Mutational analysis of a minibinder against flagellar protein FliT

The target was the flagellar protein FliT from Stenotrophomonas pictorum.

Target sequence: MTNDAGLEALYSSLESLRIALGEEDHELAQRIVAHHDLQVREYIAANGGEAQAGALRSLLEMQQSLTADMTDRRDAAAAQLRAGHQSVRAVQAYHQAESLA

Starting minibinder sequence: SLRAFLNIGIALTELQILIVVVEAIVRGGDGDDDDEEEVEEALERLEEQLAGFKEVRAELEEEEEEEEQ

Here is the predicted structure of the unmutated complex.
């Protein structure tokens, strides 16, 4: 009964999440995150000690690598929302007018 | 969908906050000023990350509501 198998499952879950996000399968990614959250909470609830601290640090680093990329994508999307609401609607209205001609 | 993406970011960030707190407790950092400051700074960064995802989600929801009117 080793924590290595439990920890490897958590790492595998994060890699699955990374893949799903890269494929833009956000429904699958949401399910993966929900499962990962439960698995991490179960891992924490297991009787842990100083060895668990190192595993938690490693897990955090892997998650932060993923959320750094997600933060960049969030910021790009926010810039498009703020910059593009007027422009996107003007372009859509222009294209619609051309289609009617 | 962008909404689902933002919800994923929120959920993962909340989990990171939990992990930071638990790791600090397990390591026994409560009595050391430098360790406490390091934990507080990490939590502050994560709370800013969380707020950022929530802010963009709120902006998206406002845009979607205006388009439906």
């Amino acid at each position: 009964m080793t924590n290595d198998a439990g920890l490897e499952a958590l790492y595998s879950s994060l890699e699955s999440l990374r893949i799903a996000l890269g494929e833009e399968d956000h429904e699958l990614a949401q399910r993966i995150v929900a499962h990962h959250d439960l698995q991490v909470r179960e891992y924490i609830a297991a009787n842990g000690g100083e060895a668990q601290a190192g595993a938690l640090r490693s897990l955090l680093e892997m998650q932060q690598s993923l959320t750094a990329d997600m933060t960049d994508r969030r910021d790009a999307a926010a810039a498009q929302l703020r910059a593009g609401h007027q422009s996107v609607r003007a372009v859509q209205a222009y294209h619609q007018a051309e289609s009617l001609a | 969908s962008l909404r689902a993406f933002l919800n994923i970011g929120i959920a993962l960030t909340e989990l990171q906050i939990l992990i930071v707190v638990v790791e600090a407790i397990v390591r026994g950092g409560d009595g050391d000023d430098d360790d406490e400051e390091e934990v507080e700074e990490a939590l502050e960064r994560l709370e800013e990350q969380l707020a950022g995802f929530k802010e963009v989600r709120a902006e998206l929801e406002e845009e979607e509501e205006e388009e439906e009117q």

All structures and binding effects described here came from computational prediction, and none was measured.

The first candidate carried Leu15Trp in binder helix 1, where leucine lay against target Asp37 and Val40. It was predicted to bind far more weakly than the starting design, which remained the parent. Tryptophan reached target Val33 and His36 and hydrogen-bonded to Asp37, but both it and binder Ile19 lost contact with target Val40. The bulky ring probably disturbed the seating of the helix.

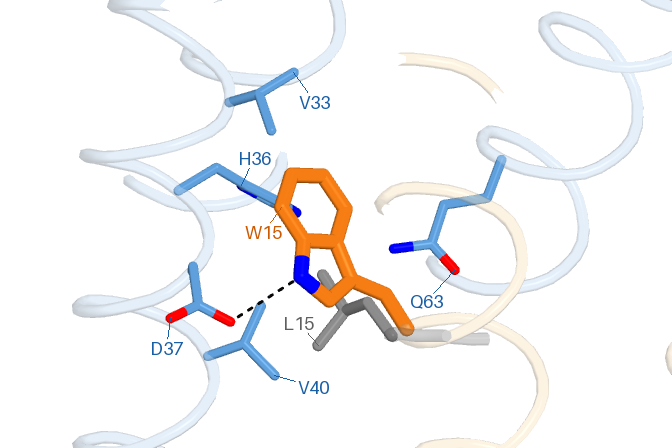
Leu15Trp is shown with the old side chain in gray, the new one in orange and target Val33, His36, Asp37 and Val40 in blue. Dashes in these pictures mark polar contacts in a single prediction; the text follows the consensus of the predictions, so the two can differ.

Leu15Phe placed a smaller ring at the same site beside target Asp37 and Val40. The modelled interaction got weaker. Phenylalanine kept both partners and added target His36 and Gln63, yet binder Leu18 lost target Arg41, and binder Ile19 lost target Val40 and Leu59. An aromatic residue here seemed to gain contacts at its neighbours' expense.

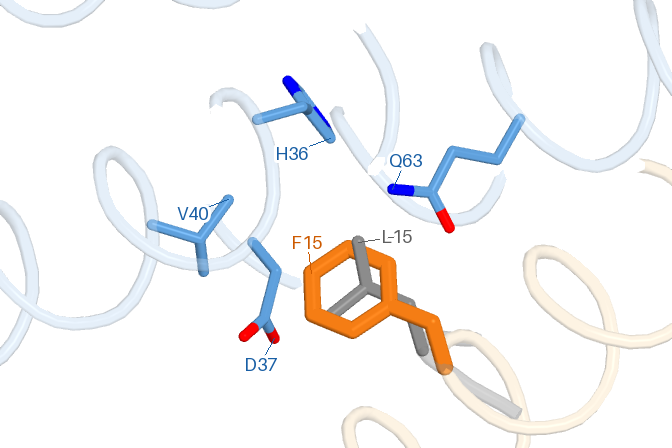
Leu15Phe is shown with target His36, Asp37, Val40 and Gln63.

Glu63Ser shortened a helix 2 residue that rested on target Leu81. The mutation was predicted to be harmless, but offered no gain and was not kept. Serine only grazed target Leu81 and His85, while binder Glu66 gained a hydrogen bond to that histidine, suggesting that the original contact was dispensable.

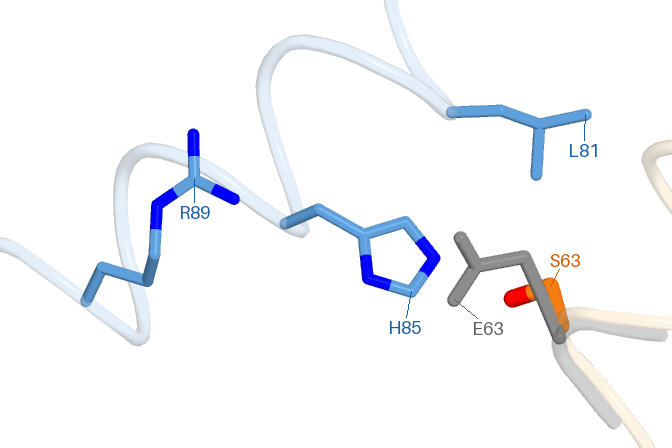
Glu63Ser is shown with target Leu81, His85 and Arg89.

The next candidate combined Phe5Leu and Glu63Val. Phe5, in helix 1, sat among target His26, Met70, Arg73 and Arg74, while Glu63 met target Leu81. Predicted binding was essentially unchanged, and the parent was retained. Leu5 kept only target Met70 and Arg73, and Val63 touched target Leu81 and His85. A smaller hydrophobic residue may have sufficed at position 5, although the valine could have offset a loss.

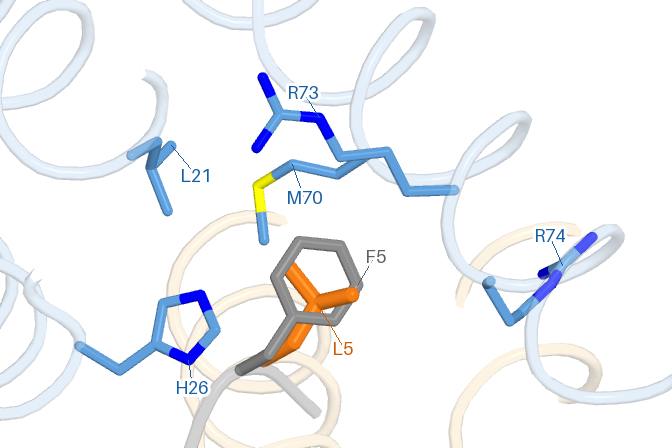
Phe5Leu is shown with target His26, Met70, Arg73 and Arg74.

Phe5Arg exchanged the same ring, next to target Met70, Arg73 and Arg74, for a positive side chain. This candidate was predicted to bind worse. The binder adopted a different pose, in which Arg5 formed a salt bridge with target Glu98 and a hydrogen bond with Tyr94 while lying near the like charge of Arg74. The original site, partly hydrophobic and flanked by arginines, probably suited a cation poorly.

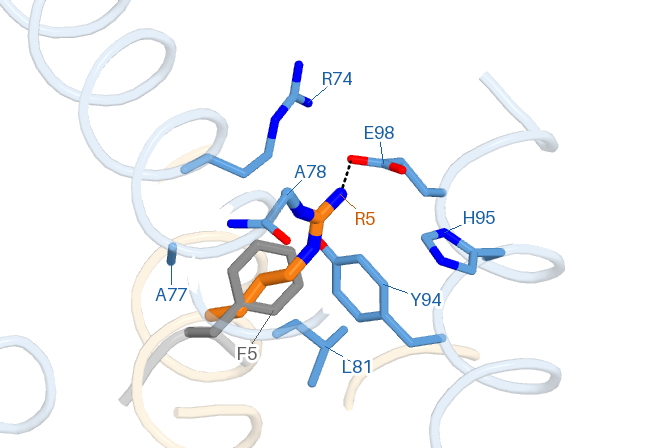
Phe5Arg is shown with target Arg74, Tyr94 and Glu98, with the parent overlaid on the candidate's pose.

Leu6Gln and Gln16Met were introduced together in helix 1. Leu6 only brushed target Arg74, whereas Gln16 contacted target Leu60 and hydrogen-bonded to Thr67 and the backbone of Gln63. The modelled interaction stayed about as strong, and neither mutation was kept. Gln6 remained peripheral, and Met16 lay along target Leu60, Gln63, Gln64 and Thr67. Nonpolar contact may have made up for the missing hydrogen bonds.

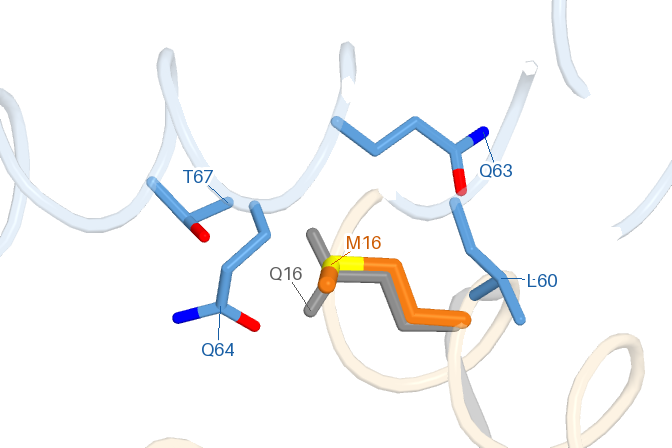
Gln16Met is shown with target Leu60, Gln63, Gln64 and Thr67.

Ile19Tyr altered a helix 1 residue facing a hydrophobic patch of target Val40, Leu56 and Leu59. It was predicted to be harmful. Tyrosine preserved these contacts and added target Leu60, but binder Leu15, Glu23 and Val26 lost target Val40, Leu56 and Ala53, respectively. The longer, rigid side chain may have propped the helix away from the surface.

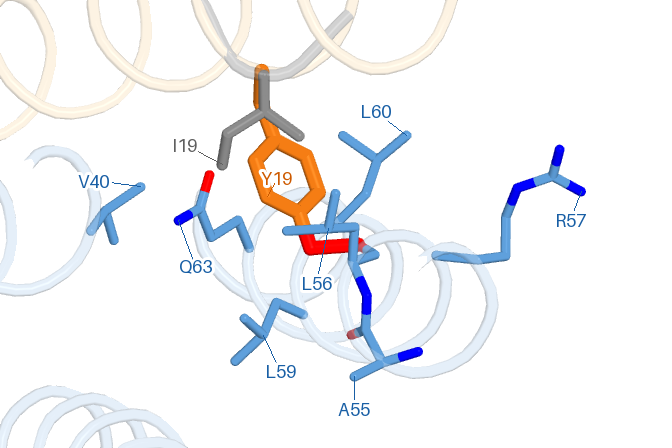
Ile19Tyr is shown with target Val40, Leu56, Leu59 and Leu60.

In helix 2, Leu46His replaced a leucine that made only glancing contact with target Gln64. The candidate was predicted to bind more tightly and became the parent. Histidine hydrogen-bonded to that glutamine, and binder Ile19 gained contact with target Leu60. A polar partner probably suited the glutamine's amide better than a hydrocarbon side chain had.

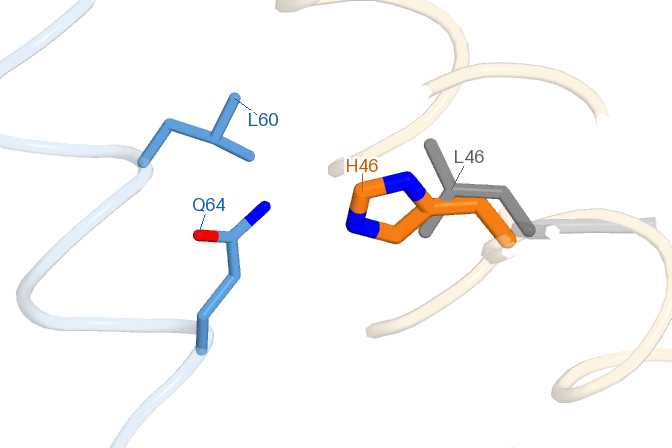
Leu46His is shown with target Leu60 and Gln64.

On this parent, Phe53Asn removed a helix 2 ring that leaned against target Met70 and Arg74. The modelled interaction became weaker. Asparagine hydrogen-bonded to target Arg74 but no longer reached Met70. The polar bond apparently could not replace a broad, flat surface covering the methionine and arginine side chains.

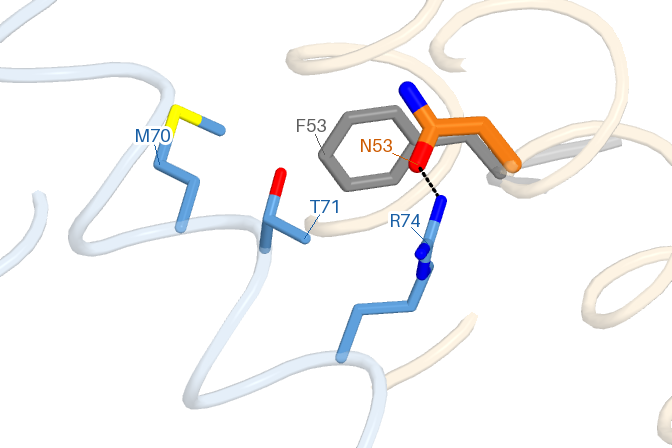
Phe53Asn is shown with target Met70, Thr71 and Arg74.

Ile19Tyr was then tried in the His46 parent, where isoleucine contacted target Val40, Leu56, Leu59 and Leu60. The candidate was predicted to bind far worse. Although tyrosine hydrogen-bonded to target His36 and Gln63, binder Leu15, Val20 and Val22 lost target His36, Leu60 and Ile44, respectively. Accommodating the ring again appeared to cost contacts along the helix.

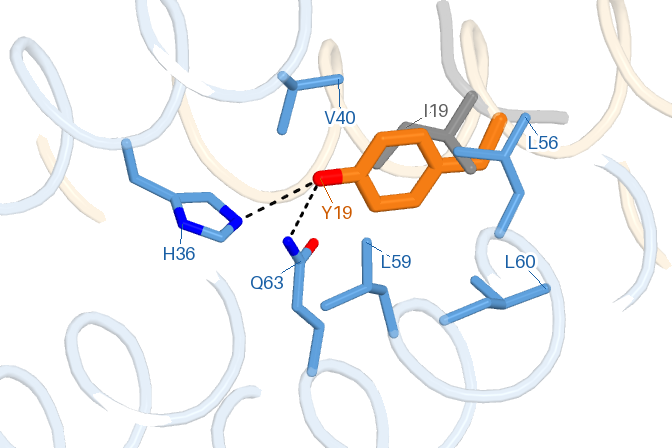
Ile19Tyr is shown with target His36, Val40, Leu56, Leu59, Leu60 and Gln63.

Another candidate paired Gln16Asn with Glu23Leu in helix 1. Gln16 touched target Leu60 and Gln63 and hydrogen-bonded to Thr67, while Glu23 lay over target Ala53 and Leu56 and formed a salt bridge with Arg57. The pair was predicted to be harmless but was not carried forward. Asn16 hydrogen-bonded to target Gln63 and Thr67, and Leu23 contacted target Ala53, Leu56 and Arg57. The salt bridge seemed replaceable, at least in this combination.

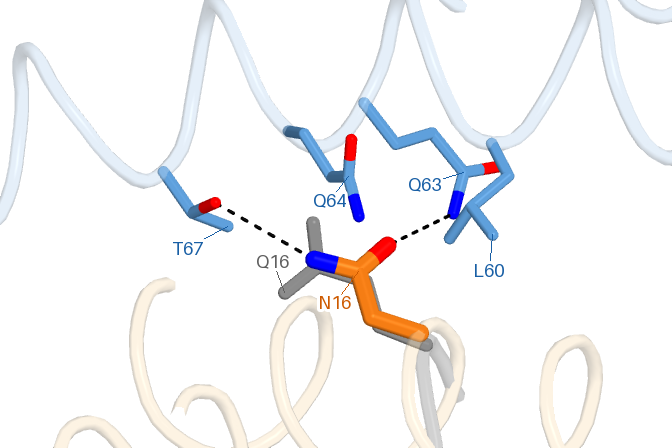
Gln16Asn is shown with target Leu60, Gln63, Gln64 and Thr67.

Leu6Lys was next combined with Leu15Phe. In the parent, Leu6 skimmed target Arg74, and Leu15 met target His36, Asp37 and Val40. The modelled interaction got much weaker. The binder shifted to another pose, leaving Lys6 without a stable partner and putting Phe15 among target Leu14, Leu17, Val33, Gln63, Leu66 and Met70. This agreed with the earlier aromatic substitutions at position 15, though the lysine may also have contributed.

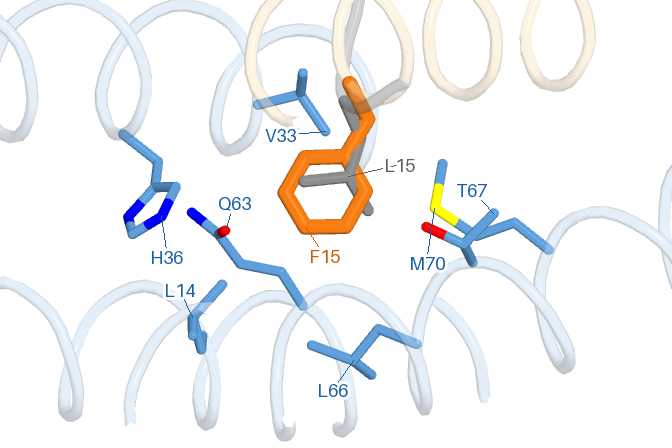
Leu15Phe is shown with target Leu14, Val33, Gln63, Leu66 and Met70, with the parent overlaid on the candidate's pose.

Ala4His and Gln49Glu changed one residue in each helix. Ala4 contacted target His26, and Gln49 made a backbone hydrogen bond to target Arg74. Together they were predicted to be harmful. His4 touched target His26 and Glu27, Glu49 preserved the backbone bond, and binder Leu15 lost target His36. These modest changes did not clearly explain the result or implicate either mutation.

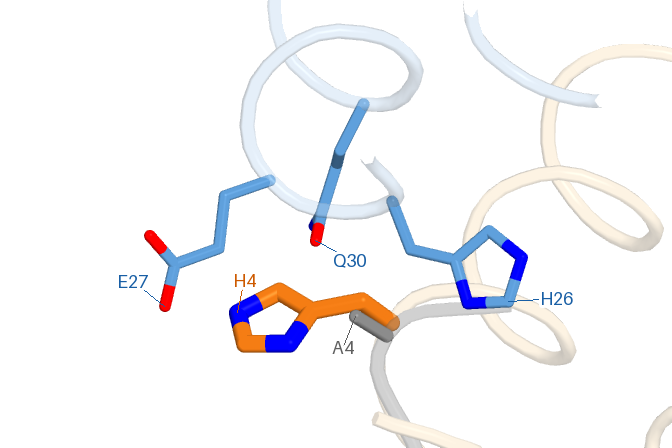
Ala4His is shown with target His26, Glu27 and Gln30.

Ile19Glu introduced an acid where isoleucine met target Val40, Leu56, Leu59 and Leu60. The candidate was predicted to bind about as well as the parent, which was retained. Glutamate kept those contacts and hydrogen-bonded to target Gln63, while binder His46 lost its bond to target Gln64. Its flexible stem probably covered the patch as its tip reached a polar partner, suggesting that shape mattered more here than strict hydrophobicity.

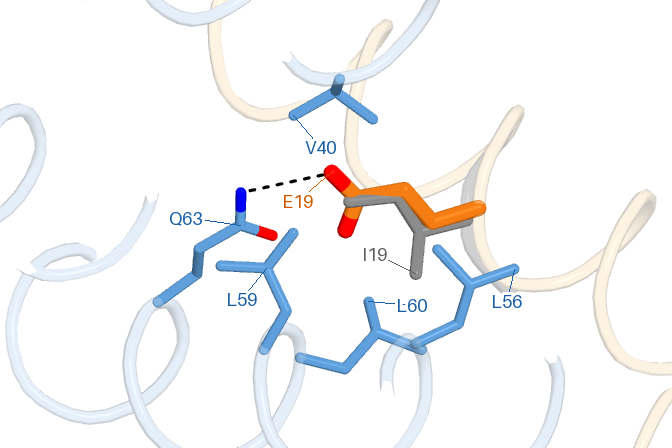
Ile19Glu is shown with target Val40, Leu56, Leu59, Leu60 and Gln63.

Ile8Ala in helix 1 was accompanied by Glu47Arg in helix 2. Ile8 was surrounded by target Leu21, His26, Ala29, Gln30, Val33 and Met70, whereas Glu47 had no persistent target contact. The candidate was predicted to bind better, and both mutations passed into the new parent. Ala8 touched only target Gln30, Arg47 found no lasting partner, and the bond from binder His46 to target Gln64 disappeared. However, target Glu27 gained hydrogen bonds from binder Ser1 and contact with binder Ala4. Alanine may have let the start of helix 1 settle differently, or arginine may have acted through overall charge, but neither mutation was tested alone.

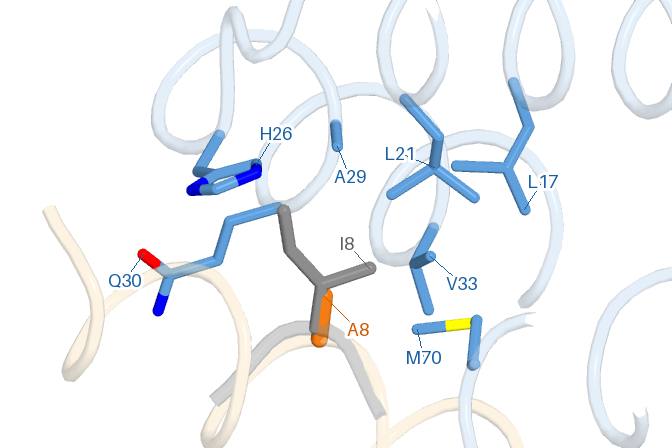
Ile8Ala is shown with target Leu21, His26, Ala29, Gln30, Val33 and Met70.

Gly9Leu and Gln49Asp followed. Gly9, in helix 1, scarcely reached target Met70, and Gln49 still made its backbone bond to target Arg74. This candidate was predicted to bind much more weakly. In an altered pose, Leu9 met target Arg74 and Ala77, and Asp49 formed salt bridges with target Arg74 and Arg82. Leucine may not have fitted where glycine had been, or an acid at position 49 may have been unfavorable, as the earlier pair containing Gln49Glu also allowed.

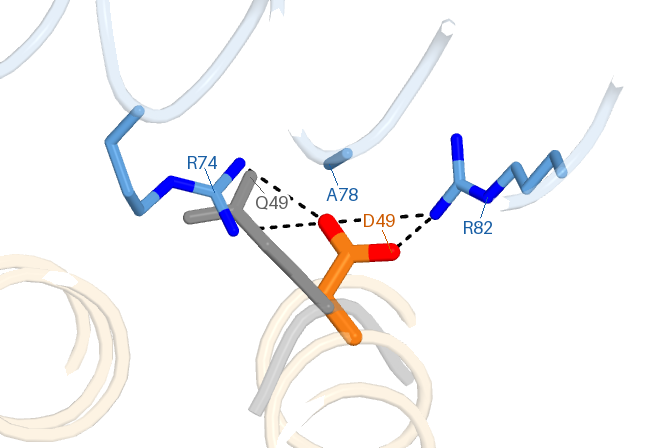
Gln49Asp is shown with target Arg74, Ala78 and Arg82, with the parent overlaid on the candidate's pose.

Glu67Gln neutralized a residue near the end of helix 2 that had no consistent contact with the target. It was predicted to be harmless and was not adopted. Glutamine made only marginal contact with target His85, so the position probably lay too far out to matter.

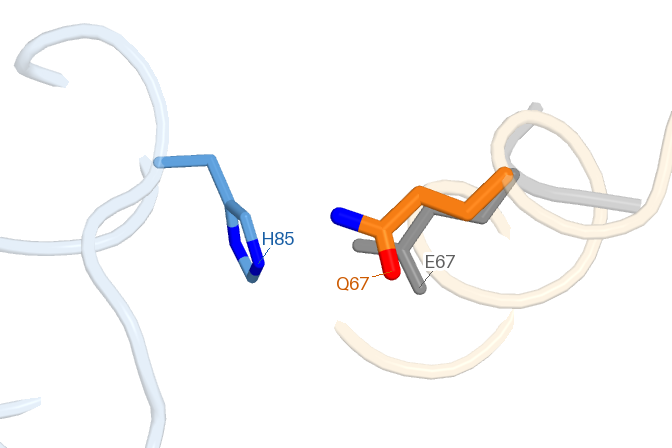
Glu67Gln is shown with target His85.

Leu12Phe and Gln16Ile changed successive turns of helix 1, where Leu12 contacted target Val33, Gln63 and Thr67, and Gln16 contacted target Leu60 and Gln63. The strength of the modelled interaction hardly changed, and the parent was kept. Phe12 additionally reached target Leu14, Leu17, Leu66 and Met70, while Ile16 lay against target Gln63 and Thr67. Binder His46 regained its bond to target Gln64, but binder Leu15, Leu18 and Ile19 lost target His36, Arg41 and Leu56, respectively, perhaps cancelling the gains.

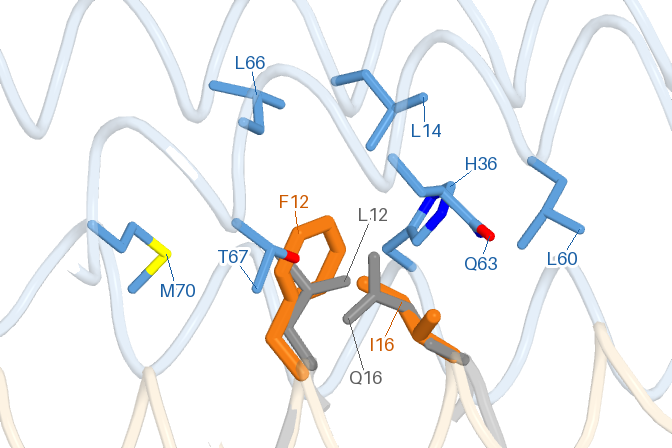
Leu12Phe and Gln16Ile are shown with target Leu14, Leu60, Gln63, Leu66, Thr67 and Met70.

The best design overall carried Ile8Ala, Leu46His and Glu47Arg. It was predicted to bind more tightly than the starting design, and its interface was modelled with confidence.

Final minibinder sequence: SLRAFLNAGIALTELQILIVVVEAIVRGGDGDDDDEEEVEEALERHREQLAGFKEVRAELEEEEEEEEQ

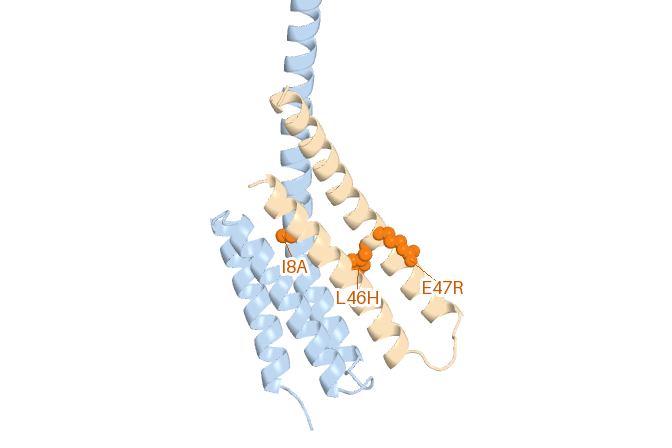
The whole final complex is shown with the target in pale blue, the binder in pale orange and the side chains changed by Ile8Ala, Leu46His and Glu47Arg as orange spheres.

Taken together, the predictions favored a binder whose helix 1 presented medium-sized, mostly aliphatic side chains, with Leu12, Leu15 and Ile19 covering the target surface around Val33, Val40, Leu56 and Leu60. Leucine was preferred to aromatic residues at binder position 15, and position 19 accepted isoleucine or glutamate but not tyrosine. Near target Met70 and Arg74, the models favored hydrophobic binder residues, namely phenylalanine or possibly leucine at position 5 and phenylalanine at position 53. Binder positions 12, 16 and 23 tolerated substitution in the pairs tested, and positions 63 and 67 appeared to contribute little.

Predicted binding improved with histidine at binder position 46 near target Gln64, although their hydrogen bond was absent from the final model, and with alanine at position 8 combined with arginine at position 47. The predictions argued against arginine at position 5, asparagine at position 53, the aromatic rings tried at positions 15 and 19, and both pairs that placed an acid at position 49. Extra contacts from one side chain often brought no predicted benefit when its neighbours lost theirs or the binder changed pose.